How does a binder grip a surface that is partly greasy and partly acidic? This site, on an immunoglobulin V-set domain-containing protein, sets leucine, valine and isoleucine side chains among loops bearing aspartates. Covering the hydrocarbon can pay, but burying a carboxylate without a polar partner costs energy.

The target sequence: GWGTVKFVETSLLCFPLGGVLAVNMTIPNTLIRGSVGGEALLSVRYMSFSLDLPVIKWQLKKEKSVTVVQSIGTDIIGTLRPEYRDRILVFENGTLLLHNLRLSDDGIYDVEISITDDIFTGEGSITLTVDGRSTNSFVRL

The starting binder, a 113-residue nanobody: QVQLQESGGGLVQAGGSLRLSCAASGNTSIIYWTGWYRQAPGKEREFVAAISRKGITFYADSVKGRFTISRDNAKNTVYLQMNSLKPEDTAVYYCASLGNGYWGQGTQVTVSS

Modelled complex:
């Protein structure tokens, strides 16, 4: 016989499907070129349904991994290494601006963006090539 | 607007303990992360510890194992338990609501040898 069917609508689990769900990260340019003394903008974007500020971590992968900066939103946490002092700006979207480039800045930069109230982490990498040609002629006018 | 009020600072001998409190009032719904920073005379402000709404914590390397940050949601208050204090912990300690620029007035912690 027919009975009353009860349907319960349950919140769906968030599935990372690349590009759309909870913590989803996009990197417009994975290869950035800069010159000694210049600057590099390591651009990322992320999307989240959470109102919490992201925890952002950038690491430089050369011979060994070095933490460049860790932040909550734009507020730097942890210990900023002396070689990055006054050379770093972190944007709310996770983008890293590195000023006064040095040859030692050359390498692969890993970024991790996580939101405190979920289990998802966005990860990506950007290769920064720093041109050693700081000896380019300067125009005097 | 958010107001943050620190308390619990003072003078303590090396090896001693203090507990700092950061009481929040006003529009506390906008506080996602509460952090402690400190500044010694002539030095840059440095990060000490932070805690999220859900109790996730971060610590500066220099204080790990000695300091514990915690929160009491019912009181809108964040605590910094400071144990095994050293003279180099001497500073004005500031409470902050991270990401939105609200800071307390600071509380002095002085650790004598």
């Amino acid at each position: 016989g027919w009975g009353t069917v009860k349907f319960v609508e349950t919140s769906l689990l968030c599935f990372p499907l690349g590009g759309v769900l909870a913590v989803n990260m996009t990197i417009p340019n994975t290869l950035i070129r800069g010159s000694v003394g210049g600057e590099a903008l390591l651009s990322v974007r992320y999307m989240s349904f959470s109102l919490d500020l992201p925890v952002i971590k950038w690491q430089l992968k050369k011979e060994k991994s070095v933490t460049v900066v860790q932040s909550i939103g734009t507020d730097i946490i942890g210990t900023l290494r002396p070689e990055y002092r006054d050379r770093i700006l972190v944007f709310e979207n996770g983008t890293l601006l590195l000023h006064n480039l040095r040859l030692s800045d050359d390498g692969i930069y890993d970024v991790e963006i996580s939101i405190t109230d979920d289990i998802f982490t966005g990860e990506g990498s950007i290769t920064l090539t720093v041109d050693g040609r700081s000896t380019n002629s300067f125009v005097r006018l | 607007q958010v107001q943050l009020q620190e308390s619990g600072g003072g003078l303590v001998q090396a090896g001693g303990s203090l507990r700092l409190s950061c009481a929040a009032s006003g529009n506390t719904s906008i506080i996602y992360w509460t952090g402690w920073y400190r500044q010694a005379p002539g030095k840059e402000r440095e990060f000490v510890a932070a805690i999220s709404r859900k109790g996730i914590t971060f610590y500066a390397d220099s204080v790990k194992g000695r300091f514990t940050i915690s929160r009491d949601n019912a009181k809108n208050t964040v605590y910094l338990q400071m144990n095994s204090l050293k003279p180099e912990d001497t500073a004005v300690y500031y409470c902050a609501s991270l990401g939105n620029g609200y800071w307390g007035q600071g509380t002095q912690v002085t650790v004598s040898s």

No binding has been measured; every structure and outcome here is a computed prediction. Each candidate adds mutations to the best binder so far, the incumbent, and is compared with it. Residues are numbered sequentially along each chain, without an antibody numbering scheme, and CDR1, CDR2 and CDR3 are the binder's recognition loops.

Should the candidate with Tyr32Ser, Trp33Met and Leu98Arg be considered a gain-of-binding variant?

Prediction: No, it loses a great deal of binding. In the incumbent's CDR1, Tyr32 rests on target Leu51 and Asp52, and Trp33 covers target Val55, Ile72 and Thr116. Leu98 in CDR3 meets target Ile72 and Asp75. The candidate has no reliable bound position. Removing two rings while placing a charge beside hydrocarbon may be too much, though no mutation can be singled out.

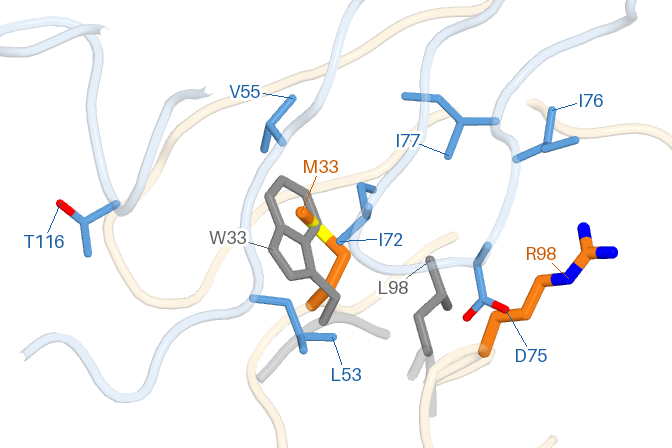
Leu98Arg and Trp33Met near target Val55, Ile72, Asp75 and Thr116, with old side chains gray, new ones orange and target residues blue. Each close-up shows one of several predicted models, with close polar atoms joined by dashes; only those that persist from model to model count as bonds in the text.

Is the combination of Trp33Tyr, Lys54Ser and Ile56Gly a gain or a loss for binding, in your view?

Prediction: Seemingly neither; a wash. Tyr33 keeps the contacts with target Val55 and Ile72, gives up Thr116, and hydrogen-bonds to the Leu53 backbone. In CDR2, Ser54 only grazes target Thr116 where lysine leaned on Asp117, and Gly56 loses isoleucine's contact with Thr116. The new bond may offset the lost packing. The incumbent stays.

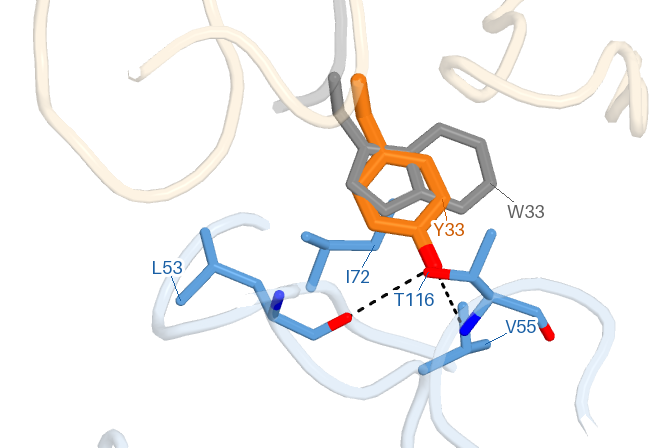
Trp33Tyr beside target Leu53, Val55, Ile72 and Thr116.

Do Arg53Asn, Phe58Met and Gly99Asn hurt the binder's binding?

Prediction: Yes, they hurt it badly. Binder Arg53 in CDR2 has no lasting contact to lose, but Phe58 in the same loop lies against target Val55 and Ile77, and Gly99 in CDR3 hydrogen-bonds through its backbone to target Asp75. No dependable arrangement emerges for the candidate, so either contact could be the casualty.

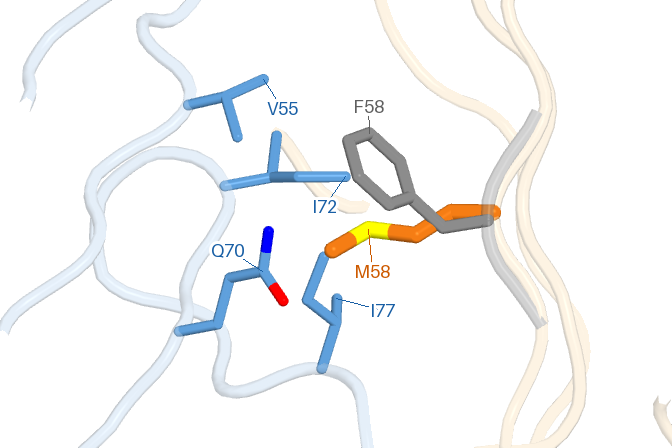
Phe58Met, laid onto the earlier design's pose, near target Val55, Gln70, Ile72 and Ile77.

Should Phe58Arg with Leu98Met and Gly99Ile count as a gain of binding?

Prediction: No, it is a large loss. The candidate cannot be placed on the target with confidence. Arginine brings a charge where the ring met target Val55 and Ile77, while the CDR3 mutations alter both residues that meet target Asp75. Each is a plausible cause.

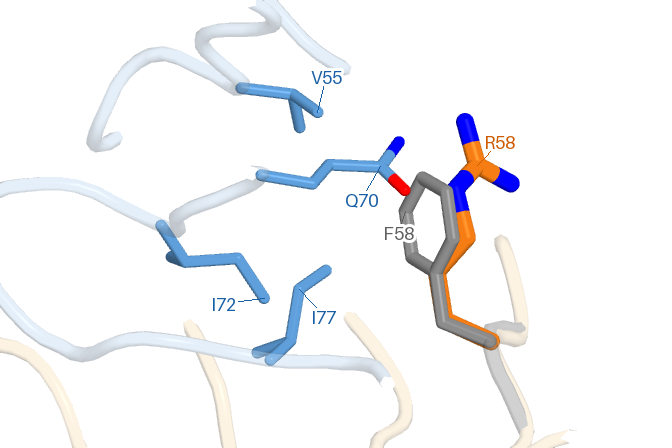
Phe58Arg, laid onto the earlier design's pose, near target Val55, Gln70, Ile72 and Ile77.

Would you call Ser52Ala with Leu98Asn a gain or a loss?

Prediction: Seemingly a heavy loss. Binder Ser52 in CDR2 merely brushes target Thr116, whereas Leu98 sits against Ile72 and Asp75. Asparagine is near leucine in size but polar, probably a poor partner for an isoleucine. That reading is tentative, since the candidate finds no convincing fit.

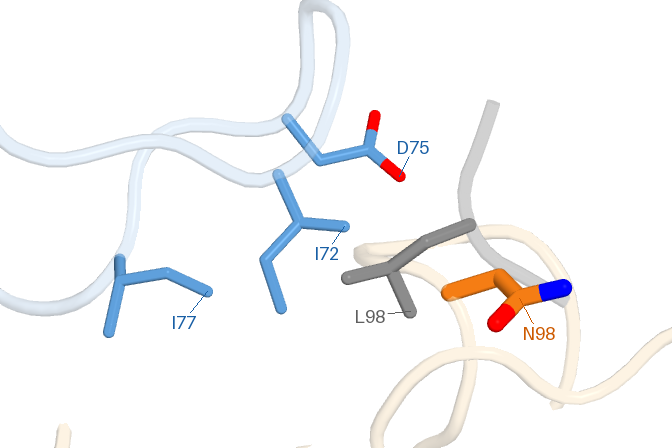
Leu98Asn near target Ile72, Asp75 and Ile77.

Do Arg53Asn and Phe58Met, as a pair, hurt binding?

Prediction: Yes, severely. The binding mode is again unresolved, this time with binder Gly99 intact, so these two mutations suffice for the loss. Flexible methionine may cover target Val55 and Ile77 less well than a ring, although binder Arg53 could matter in ways its contacts do not show.

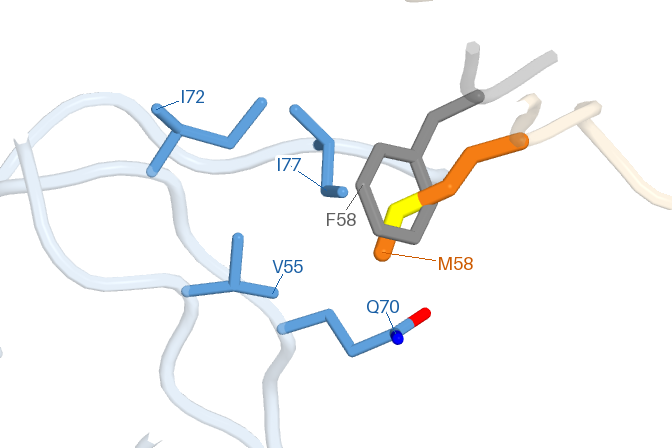
Phe58Met beside target Val55, Gln70, Ile72 and Ile77.

Should the candidate with Tyr32Ser and Phe58Leu be considered a gain-of-binding variant?

Prediction: No, binding is about neutral. Ser32 leaves target Leu51 and Asp52 for Leu53, touching it and hydrogen-bonding to its backbone. Leu58 keeps target Val55 and trades Ile77 for Ile72. Neither ring is indispensable here, apparently because both replacements find other partners. The incumbent is unchanged.

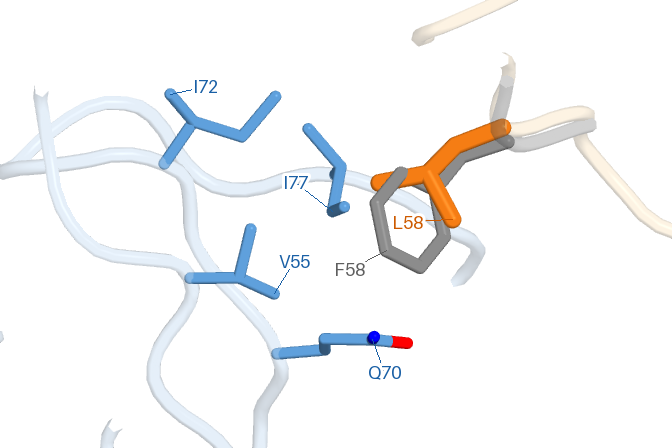
Phe58Leu beside target Val55, Gln70, Ile72 and Ile77.

Is Ser52Ala with Phe58Tyr a gain or a loss, as you see it?

Prediction: Seemingly a gain. Ala52 gives up the faint touch on target Thr116. Tyr58 preserves the packing on target Val55 and Ile77 and also reaches Gln70, whose amide is a reasonable neighbor for a hydroxyl-tipped ring. Tyrosine looks the likelier contributor, though it is not tested alone. The tolerance of Ala52 also points to Leu98Asn as the trouble in their earlier pairing. This candidate becomes the incumbent, carrying both mutations forward.

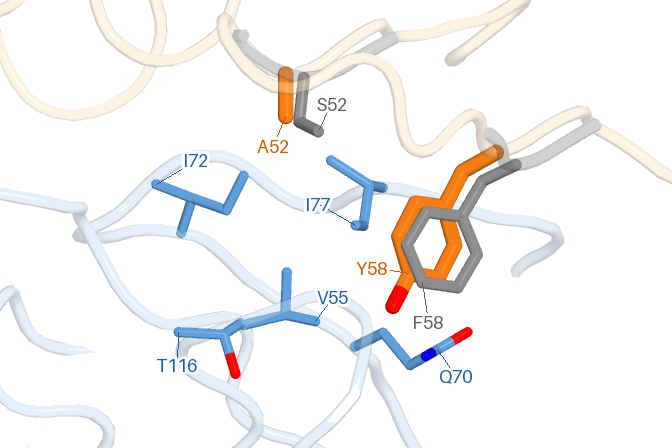
Phe58Tyr and Ser52Ala near target Val55, Gln70, Ile77 and Thr116.

Do Tyr32Val, Leu98Phe and Gly99His hurt binding?

Prediction: Yes, by a wide margin. Valine removes the ring that lay on target Leu51 and Asp52, and two new rings arrive where CDR3 meets target Ile72 and Asp75. With no trustworthy complex to inspect, crowding at CDR3 is only a guess, though binder position 32 has already done without a ring.

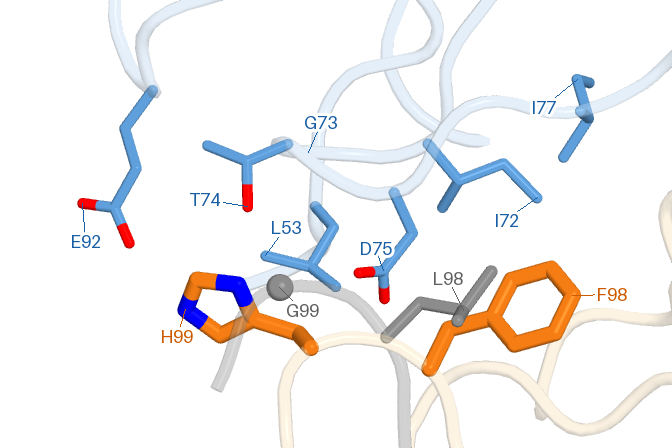
Leu98Phe and Gly99His near target Ile72, Gly73, Thr74 and Asp75.

Should Lys54Gly with Tyr59Gly be regarded as a gain of binding?

Prediction: No, it loses binding sharply. In the incumbent's CDR2, Lys54 only skims target Thr116 and Asp117, and Tyr59 makes no persistent contact, yet the candidate has no well-defined placement. The contacts do not explain this. Two extra glycines may loosen the binder's own structure.

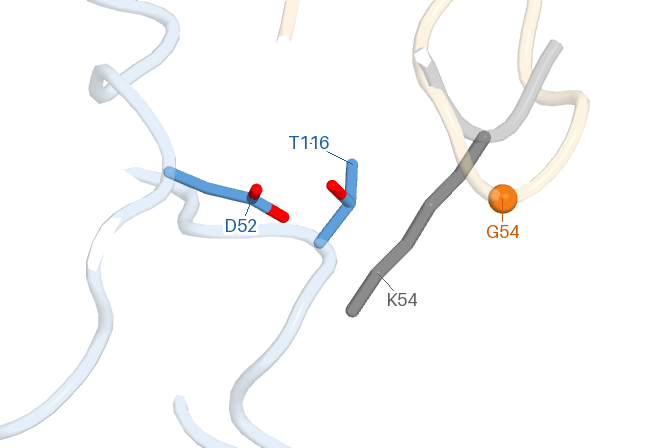
Lys54Gly near target Asp52 and Thr116.

Would you judge Trp33Tyr with Leu98Tyr a gain or a loss?

Prediction: Seemingly a large loss. In the incumbent, Trp33 covers target Leu53, Val55 and Ile72, and Leu98 meets Ile72 and Asp75; the candidate's contacts are too uncertain to read. Since Tyr33 is tolerated in an earlier candidate, suspicion falls on Tyr98, which may not fit the space leucine fills.

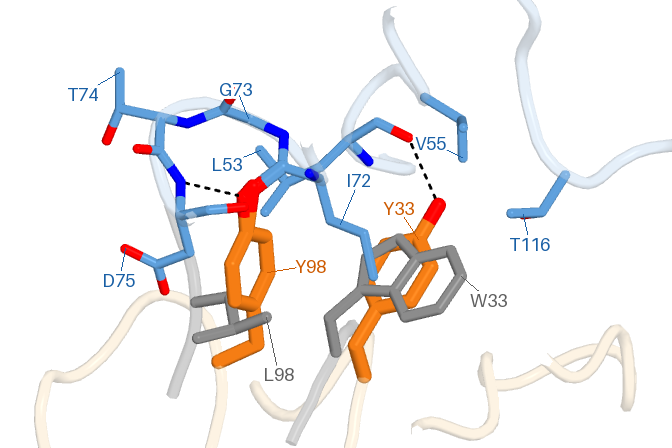
Trp33Tyr and Leu98Tyr near target Leu53, Val55, Ile72 and Asp75.

Do Tyr32Phe, Trp33Tyr and Ile56Arg hurt the binder's binding?

Prediction: No, they help. Phe32 keeps target Leu51 and Asp52 and adds Leu53. Tyr33 retains the packing on target Leu53, Val55 and Ile72 while hydrogen-bonding to the Leu53 backbone. Binder Ile56 has no stable contact in the incumbent, but Arg56 lies against target Asp117, forms a backbone hydrogen bond with it, and makes a salt bridge to Asp118. Binder Lys54 also settles onto target Thr116.

The chemistry appears well matched, with rings on the greasy patch and a positive charge at the acidic loop, though the credit cannot be divided. All three mutations pass into the new incumbent.

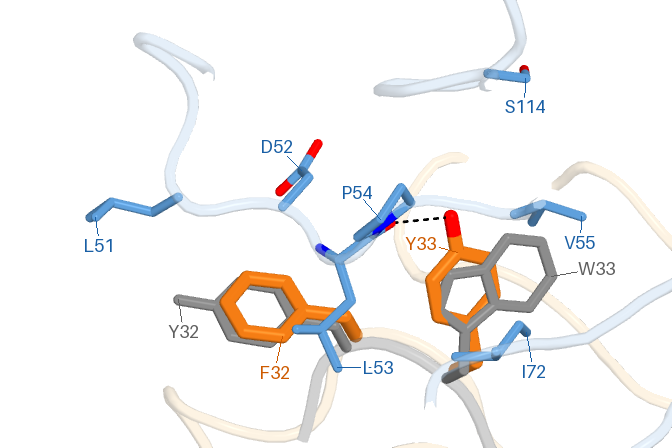
Trp33Tyr and Tyr32Phe beside target Leu51, Asp52, Leu53, Val55 and Ile72.

Should Tyr58Ile with Gly99Met be considered a gain-of-binding variant?

Prediction: No, it loses much of its binding. The incumbent's Tyr58 lies on target Val55 and Ile77, and its Gly99 backbone bonds to Asp75; the candidate yields no credible docking. Isoleucine may lack the ring's reach, and methionine may disturb a close backbone approach that glycine allows.

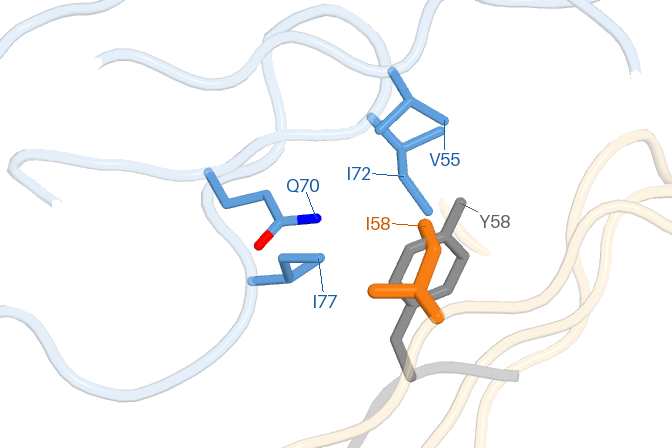
Tyr58Ile near target Val55, Gln70, Ile72 and Ile77.

Is Lys54Arg with Tyr58Met a gain or a loss, in your view?

Prediction: Seemingly a loss. Arg54 exchanges lysine's packing on target Thr116 for a salt bridge with Asp52. Met58, however, loses target Val55 and hardly reaches Ile77, and the binder's framework residue Asp61 stops packing on target Thr79. The new charge pair apparently cannot repay the lost packing, so the incumbent stands.

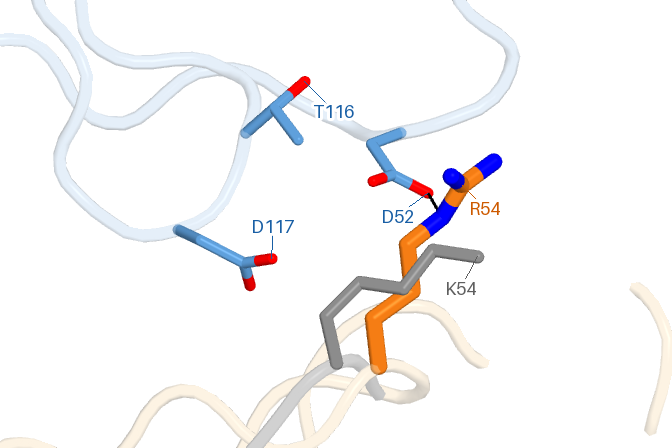
Lys54Arg near target Asp52, Thr116 and Asp117.

Do Tyr58Met and Gly99Met hurt binding?

Prediction: Yes, greatly. The incumbent's ring on target Val55 and Ile77 is gone, as is its glycine beside Asp75, and no clear bound arrangement remains. Met58 still permits one when paired with Arg54, which hints that Gly99Met adds harm, although the two candidates also differ at binder position 54.

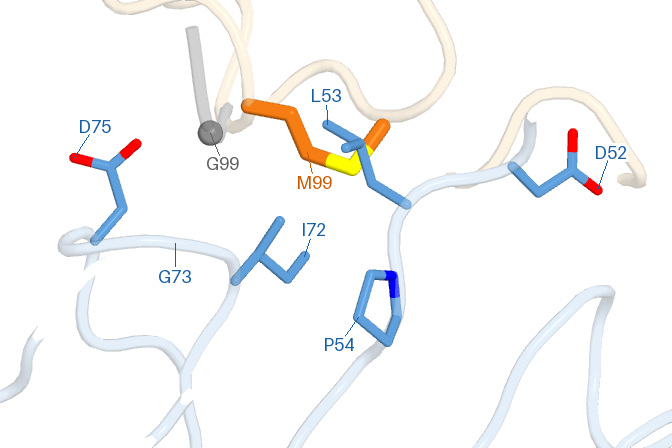
Gly99Met, laid onto the earlier design's pose, near target Leu53, Ile72, Gly73 and Asp75.

Should Gly55Val with Leu98Gly count as a gain of binding?

Prediction: No, binding falls steeply. Binder Gly55 in CDR2 lightly touches target Asp117, and valine may strain the loop there. Gly98 removes the side chain that met target Ile72 and Asp75. Either could explain why the candidate has no settled position.

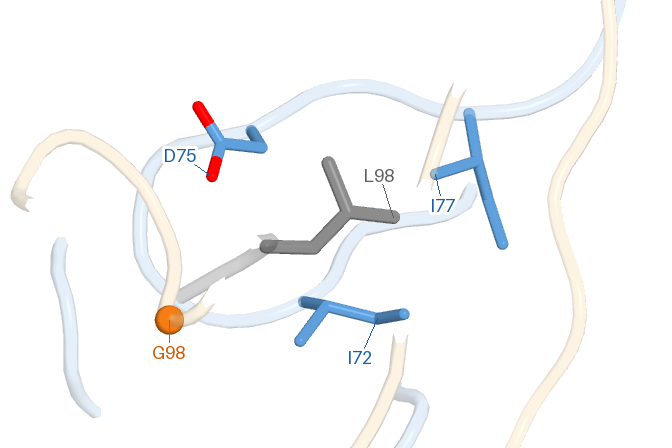
Leu98Gly near target Ile72, Asp75 and Ile77.

The best design overall carries Tyr32Phe, Trp33Tyr, Ser52Ala, Ile56Arg and Phe58Tyr. It is predicted to bind far better than the starting nanobody, with moderate confidence in the modelled interface.

Its sequence: QVQLQESGGGLVQAGGSLRLSCAASGNTSIIFYTGWYRQAPGKEREFVAAIARKGRTYYADSVKGRFTISRDNAKNTVYLQMNSLKPEDTAVYYCASLGNGYWGQGTQVTVSS

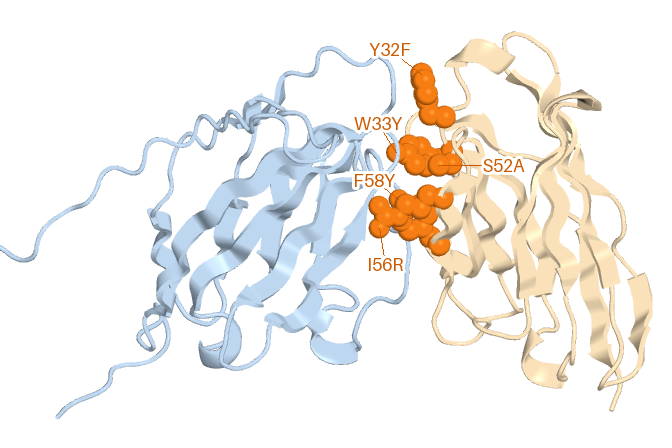
The whole final complex, with the target pale blue, the binder pale orange, and side chains that differ from the start as orange spheres.

What, then, does this target want from a binder? The predictions favor broad hydrophobic cover with well-placed polar groups. Binder Phe32 and Tyr33 span the target's Leu51, Leu53, Val55 and Ile72, with Tyr33 also bonding to the Leu53 backbone. At binder position 58, tyrosine over target Val55 and Ile77 is favored and leucine is tolerated in one pairing, while methionine, isoleucine and arginine appear only in losing candidates. Binder Arg56 supplies a positive charge for the target's Asp117 and Asp118 loop, with Lys54 alongside on Thr116.

The framework contributes too: binder Tyr37 bonds to the target's Ile76 backbone, Phe47 lies on Ile77 and Gly78, and Asp61 holds Thr79. Binder Glu44 remains near the like charge of target Asp86, a possible liability left untested.

Above all, the predictions favor keeping binder Leu98 and Gly99 against target Ile72 and Asp75. Every candidate that replaces either fares far worse, although always with other mutations present. They also argue against putting glycine at binder positions 54 and 59 together, and against trading hydrophobic packing for a salt bridge.